The target is ADP-ribosylation factor 1 from Hexamita inflata.

Target sequence: MKSICQSCIKCTLRNIRVLMLGLDGAGKSSLVYQWKLQKYLNTIPRMGLTVETIHCPQSDIHIYDVSGKPKMRALWRYYAQDSDIMVFVIDSTQRDFKMIYQTKEELSNLMNYRGLANVPFLVLFSKSDLPNSMTDEEIEEEYGVTIGEQFIKAEYNHKIMVMKTTALTSNNQNEVLDWMQVASSEQI

Starting minibinder sequence: HRAVRELMEEVRRYLARYPGNPDAEIFLRELEALYERYKDDPDKFARYGRRLFERFRVYMERQQ

Every structure described here, and every gain or loss of affinity, is a computational estimate rather than a measurement.

The first design makes three swaps in the binder's second helix: isoleucine 26 to methionine, glutamate 30 to tryptophan and arginine 37 to asparagine. Predicted affinity is lower than for the starting binder. Originally, Ile26 rests against the target's Phe97 and Tyr101, Glu30 lies on Tyr101 and forms a salt bridge with Lys104, and Arg37 hydrogen-bonds to the backbone of Glu141. Tryptophan cannot supply that salt bridge and asparagine has less reach than arginine, but the variant cannot be placed reliably, so its contacts are unknown. The starting binder remains the running best.

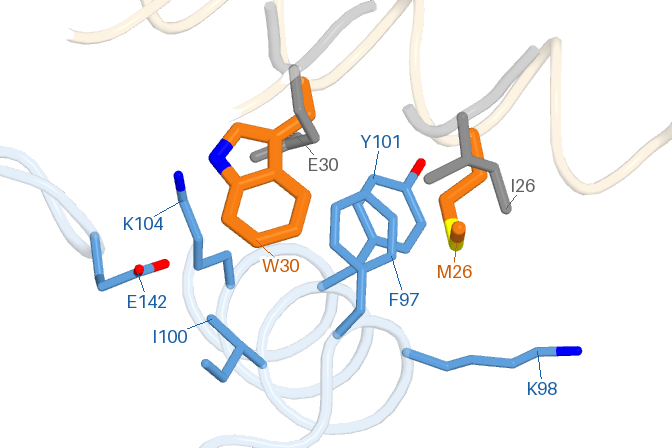
Glutamate 30 to tryptophan and isoleucine 26 to methionine near the target's Phe97, Tyr101 and Lys104, with old side chains in gray, new ones in orange and target residues in blue. Each close-up shows one of several predicted models, with close polar atoms joined by dashes; a bond that most other predictions lack is treated as absent in the text.

Swapping isoleucine 26 to leucine and glutamate 30 to aspartate is expected to reduce affinity sharply. Both changes look mild, yet no dependable binding arrangement emerges. Leucine branches at a different carbon and may fit the target's aromatic rings less well, while the shorter aspartate may struggle to reach the target's Lys104.

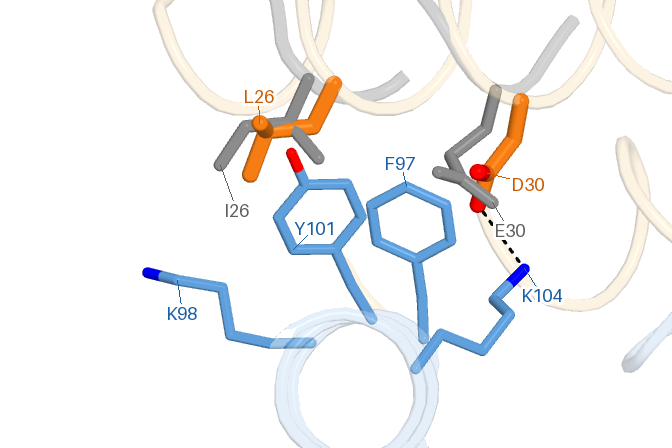
Isoleucine 26 to leucine and glutamate 30 to aspartate beside the target's Phe97, Tyr101 and Lys104.

The next design changes glutamate 30 to alanine, arginine 37 to leucine and arginine 47 to glutamate. It is predicted to be strongly deleterious. Binder Arg47, on the third helix, forms a salt bridge with the target's Glu137, so reversing its charge could turn attraction into repulsion. Alanine and leucine also lack the polar groups they replace, though an uncertain placement leaves these explanations tentative.

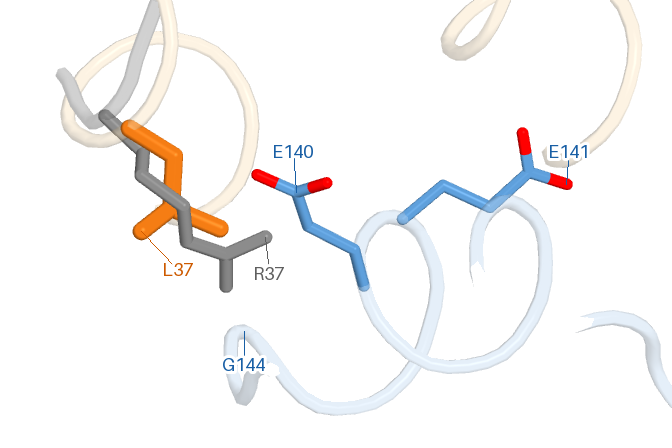
Arginine 37 to leucine, overlaid on the earlier pose, near the target's Glu140, Glu141 and Gly144.

With glutamate 30 to leucine, leucine 34 to phenylalanine and arginine 51 to tyrosine, predicted affinity is much lower. Binder Leu34, on the second helix, only grazes the target's Glu141, whereas Arg51, on the third, lies along that glutamate and pairs with its charge. The new complex is unresolved, but trading charged side chains for neutral ones probably suits this charged surface poorly.

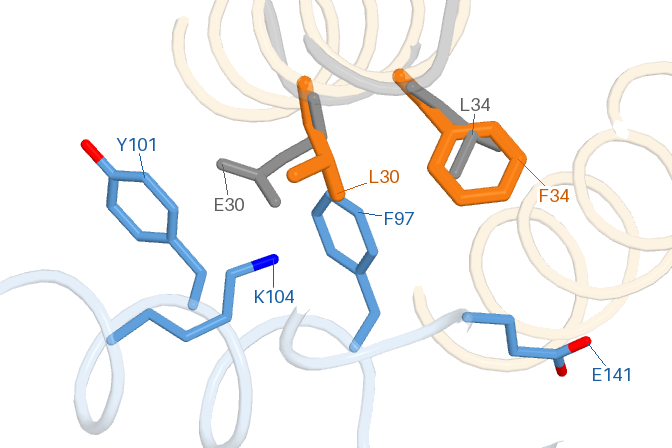
Glutamate 30 to leucine and leucine 34 to phenylalanine, overlaid on the earlier pose, with the target's Tyr101, Lys104 and Glu141.

Arginine 37 to glutamine, paired with phenylalanine 56 to methionine, is predicted to destabilize the complex severely. Binder Phe56 belongs to a hydrophobic cluster around the target's Phe97, and flexible methionine may be a poor substitute for its flat ring. Glutamine can donate hydrogen bonds but lacks arginine's length and charge. The model offers no trustworthy geometry to check either idea.

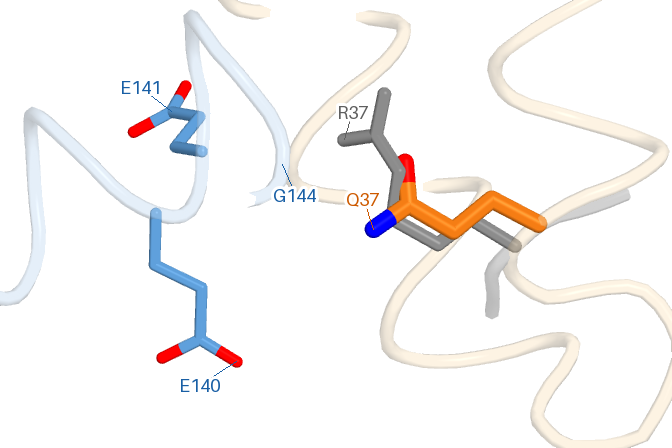
Arginine 37 to glutamine near the target's Glu140, Glu141 and Gly144.

Another design swaps isoleucine 26 to glutamate, arginine 55 to tyrosine and tyrosine 59 to tryptophan. Predicted affinity falls steeply. On the binder's third helix, Arg55 forms salt bridges with the target's Glu141 and Glu142, and Tyr59 leans on Phe97 and Lys98. The variant's position is unclear, but it gives up those bridges and puts a charge where hydrophobic packing used to be, either of which could be costly.

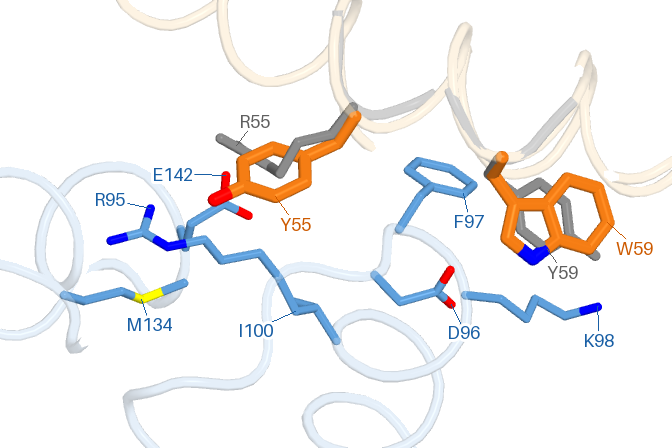
Arginine 55 to tyrosine and tyrosine 59 to tryptophan, overlaid on the earlier pose, near the target's Phe97, Lys98 and Glu142.

Combining glutamate 30 to leucine, tyrosine 48 to lysine and leucine 52 to glutamate is expected to reduce affinity greatly. In the binder's third helix, Tyr48 covers the target's Glu137 and Glu141 and hydrogen-bonds to the former, while Leu52 sits against Phe97. No reliable complex is obtained. Lysine might suit those glutamates, but an acid at position 52 probably pays heavily for being buried beside an aromatic ring.

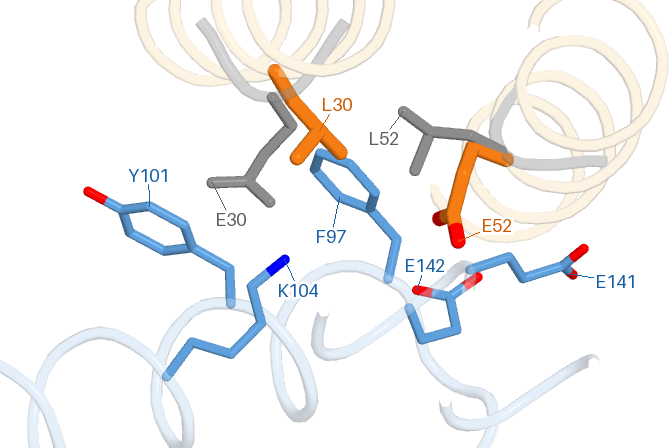
Glutamate 30 to leucine and leucine 52 to glutamate, overlaid on the earlier pose, with the target's Phe97, Tyr101 and Lys104.

Aspartate 23 to valine and leucine 34 to lysine together are predicted to be deleterious. On the second helix, binder Asp23 forms a salt bridge with the target's Lys98, whereas valine touches Phe97 instead. The new Lys34 hydrogen-bonds to the backbone of the target's Glu141, but binder Tyr59 loses contact with Phe97. The added contacts apparently do not repay the lost ones.

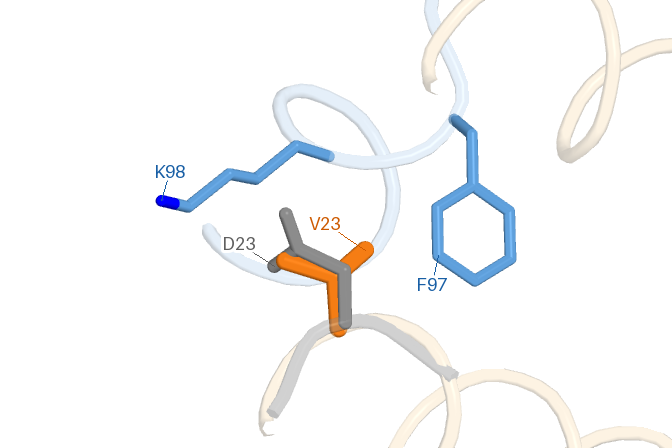
Aspartate 23 to valine beside the target's Phe97 and Lys98.

The swaps phenylalanine 27 to tyrosine, arginine 37 to asparagine and arginine 47 to tyrosine give a much lower predicted affinity. Binder Phe27 meets the target's Phe97 from the second helix, where an added hydroxyl may be awkward. Removing both arginines also takes positive charge away from the target's acidic helix. With the docking uncertain, neither effect can be singled out.

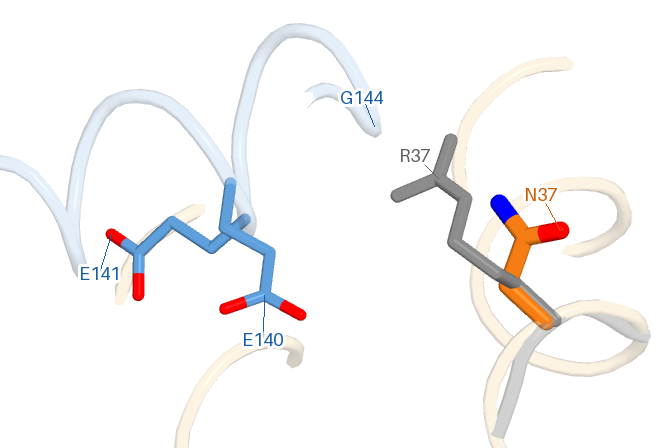
Arginine 37 to asparagine, overlaid on the earlier pose, near the target's Glu140, Glu141 and Gly144.

Swapping alanine 33 to lysine and glutamate 61 to alanine is expected to enhance affinity. Binder Ala33 has no lasting contact from its place on the second helix, but the longer, positive lysine forms a salt bridge with the target's Glu105. Position 61, on the third helix, stays clear of the target in both forms, and binder Tyr48 loses its packing against Glu137. The new bridge is a plausible cause, although removing an acid may also help against a glutamate-rich surface. Both swaps carry forward into the new running best.

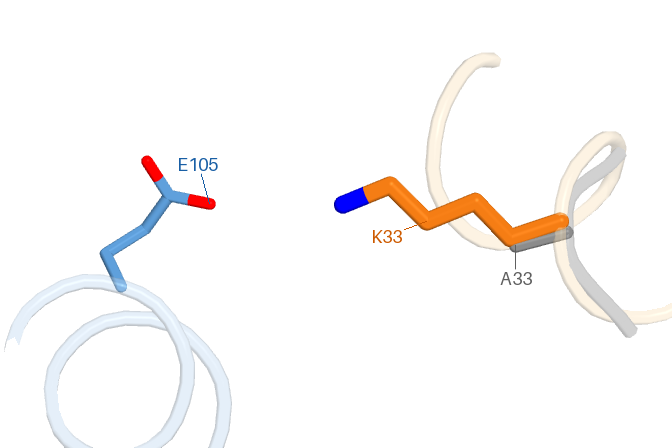
Alanine 33 to lysine beside the target's Glu105.

On that background come glutamate 30 to threonine, tyrosine 38 to phenylalanine and arginine 51 to lysine. Predicted affinity is lower. Binder Thr30 only brushes the target's Tyr101 and Lys104, giving up glutamate's packing and salt bridge, although it also removes a negative charge near Glu105. Binder Lys51 keeps the bridge to Glu141, while loop position 38 loses a faint touch on Glu140. The loss at position 30 looks the likeliest explanation.

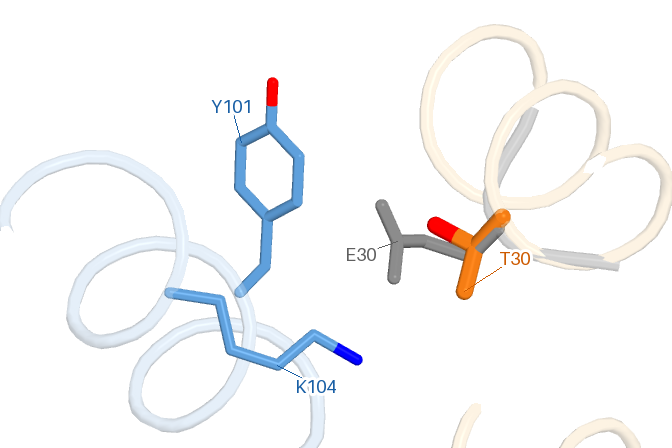
Glutamate 30 to threonine beside the target's Tyr101 and Lys104.

Changing arginine 51 to tyrosine, arginine 55 to asparagine and arginine 62 to tyrosine is predicted to destabilize the complex greatly. These third-helix arginines form salt bridges with the target's Glu141, Glu142 and, for Arg62, Asp96. The variant has no well-defined placement, which fits the idea that this helix relies on positive charge to engage the target.

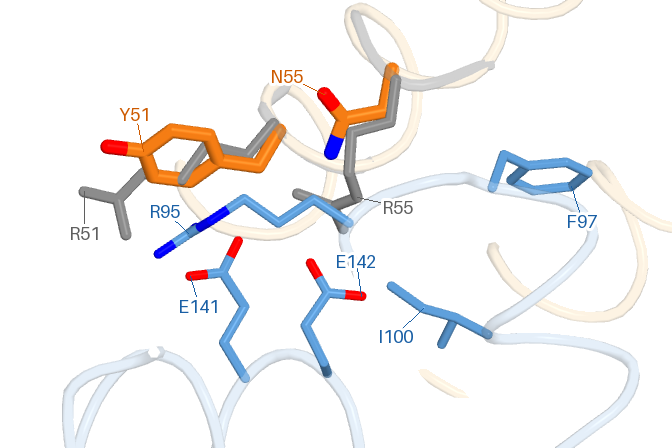
Arginine 55 to asparagine and arginine 51 to tyrosine, overlaid on the earlier pose, near the target's Glu141 and Glu142.

Isoleucine 26 to valine with leucine 34 to tryptophan is expected to reduce affinity. The smaller valine still meets the target's Phe97 and Tyr101 but misses Lys98, which isoleucine reaches in the running best. Binder Trp34 spreads over the target's Glu141 and Glu142. That adds contact, but covering carboxylates with a large ring may cost them favorable interactions with water.

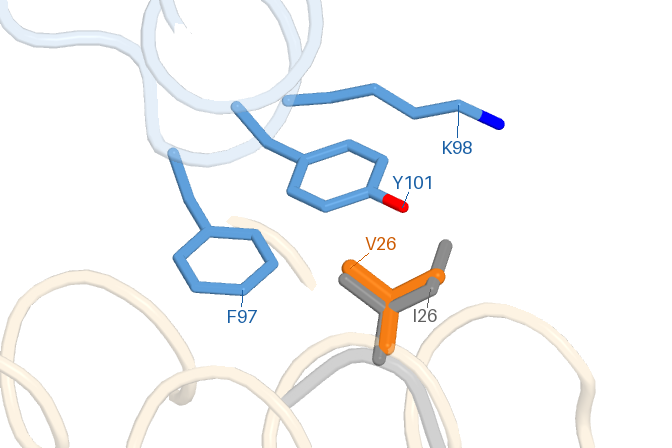
Isoleucine 26 to valine against the target's Phe97, Lys98 and Tyr101.

For isoleucine 26 to methionine plus phenylalanine 27 to tyrosine, predicted affinity is far lower. Binder Met26 keeps the target's Lys98 and Tyr101 but loses Phe97, while Tyr27 still touches that ring. Binder Lys44 even gains a salt bridge with the target's Glu140. A poorer fit around Phe97 may contribute, but the contacts do not fully explain so large a drop.

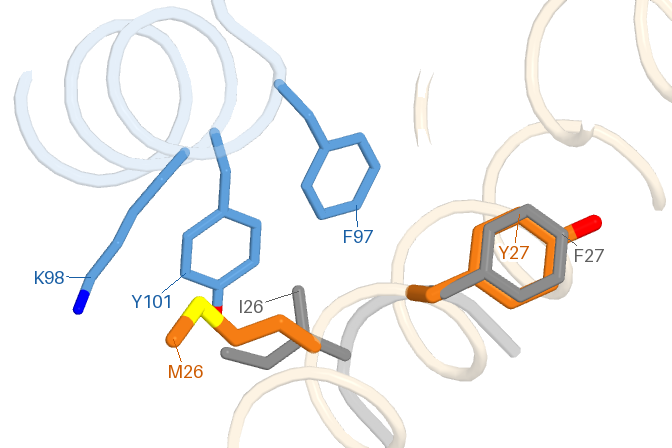
Isoleucine 26 to methionine and phenylalanine 27 to tyrosine with the target's Phe97, Lys98 and Tyr101.

A design with isoleucine 26 to threonine, leucine 34 to alanine and arginine 55 to leucine is predicted to be highly deleterious. Threonine brings a hydroxyl to a hydrophobic contact, alanine shrinks a marginal one, and leucine cannot pair with the target's Glu141 and Glu142. These are chemical inferences, since the binder's placement is unreliable.

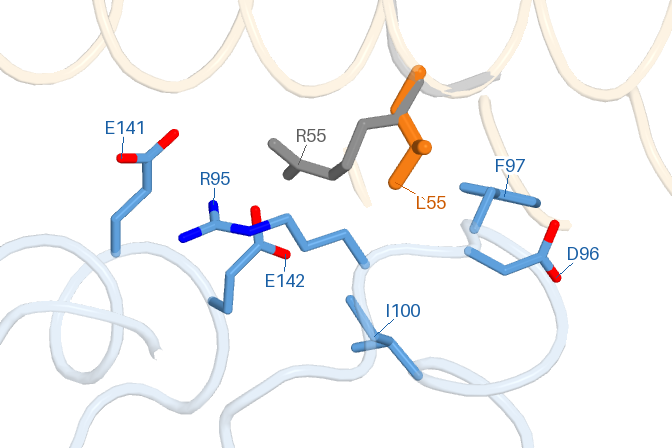
Arginine 55 to leucine, overlaid on the earlier pose, near the target's Phe97, Glu141 and Glu142.

Swapping isoleucine 26 to leucine, tyrosine 38 to phenylalanine and tyrosine 59 to methionine is expected to reduce affinity by a wide margin. Binder Ile26 and Tyr59 both touch the target's Phe97 and Lys98, from different helices. The new arrangement is uncertain, but the result suggests that this patch needs particular shapes as well as hydrophobicity.

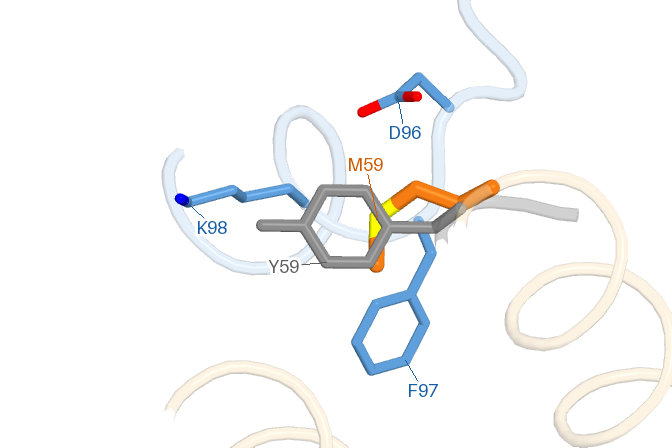
Tyrosine 59 to methionine near the target's Asp96, Phe97 and Lys98.

Arginine 37 to histidine and tyrosine 48 to tryptophan are together predicted to destabilize the complex. Binder Trp48 extends beyond the target's Glu141 to Glu137 and Glu138, and Tyr38 gains a hydrogen bond to Glu141. However, the shorter His37 loses arginine's contact with the target's Gly144, and binder Arg51 loses its salt bridge with Glu141. Those losses seem to outweigh the broader packing.

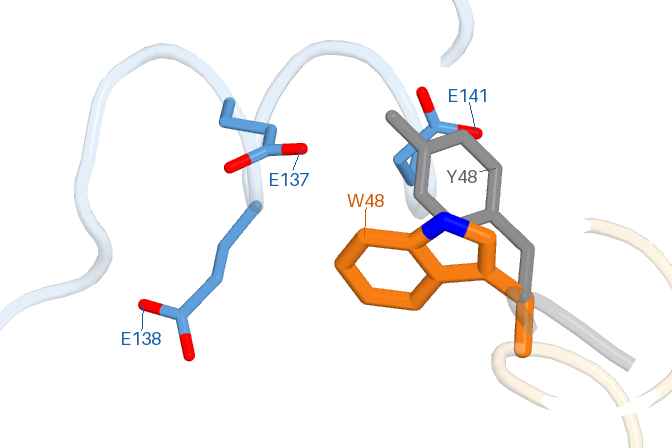
Tyrosine 48 to tryptophan beside the target's Glu137, Glu138 and Glu141.

With tyrosine 38 to valine, tyrosine 48 to tryptophan and glutamate 54 to glutamine, predicted affinity is higher. Binder Trp48 now lies across the target's Glu140 and Glu141, and the retained Arg37 gains hydrogen bonds to the backbone of both. Binder Val38 gives up tyrosine's faint contact, and position 54, on the third helix, has no steady contact before or after. A smaller loop residue may leave Arg37 and Trp48 room to settle, and losing an acid may ease repulsion. Tryptophan also appears in the previous design, so its value may depend on its neighbors. All three swaps are kept.

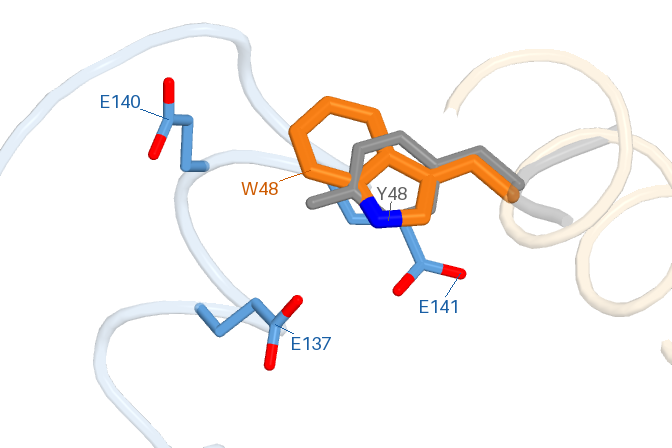
Tyrosine 48 to tryptophan beside the target's Glu137, Glu140 and Glu141.

This design is the best overall, with a confidently modelled interface and a predicted affinity far above the starting binder's. It carries Lys33, Val38, Trp48, Gln54 and Ala61.

Final sequence: HRAVRELMEEVRRYLARYPGNPDAEIFLRELEKLYERVKDDPDKFARWGRRLFQRFRVYMARQQ

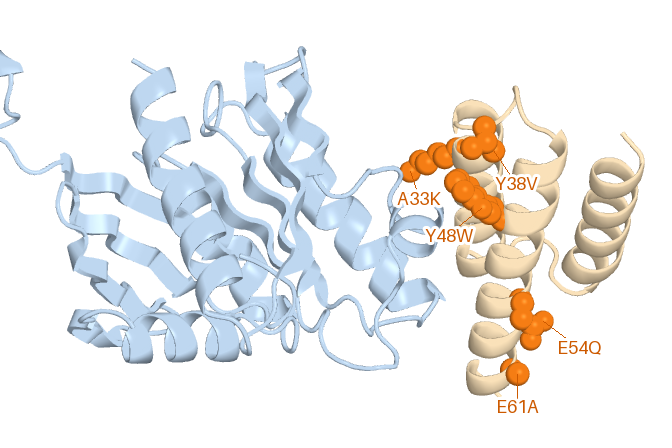
The final complex, with the target in pale blue, the binder in pale orange and side chains that differ from the start as orange spheres.

For this target, the predictions favor a closely fitted hydrophobic cluster around its Phe97 and Tyr101: isoleucine at binder position 26, phenylalanine at 27 and 56, leucine at 52 and tyrosine at 59. Around it, they favor matched charges. Binder Asp23 and Glu30 meet the target's Lys98 and Lys104, while binder Lys33 meets Glu105 and Arg62 meets Asp96. The target's acidic helix is best served by long, positive side chains, with binder Arg51 and Arg55 pairing with Glu141, Arg55 also with Glu142, and Arg37 reaching the backbone of Glu140 and Glu141. Tryptophan at binder position 48 fits there when accompanied by Arg37, Val38 and Gln54.

The predictions argue against putting charges into the hydrophobic cluster, reshaping Ile26 even conservatively, shortening or neutralizing Glu30, and stripping arginines from the acidic face. Because every design combines swaps, these preferences are firmer as a pattern than for any single position.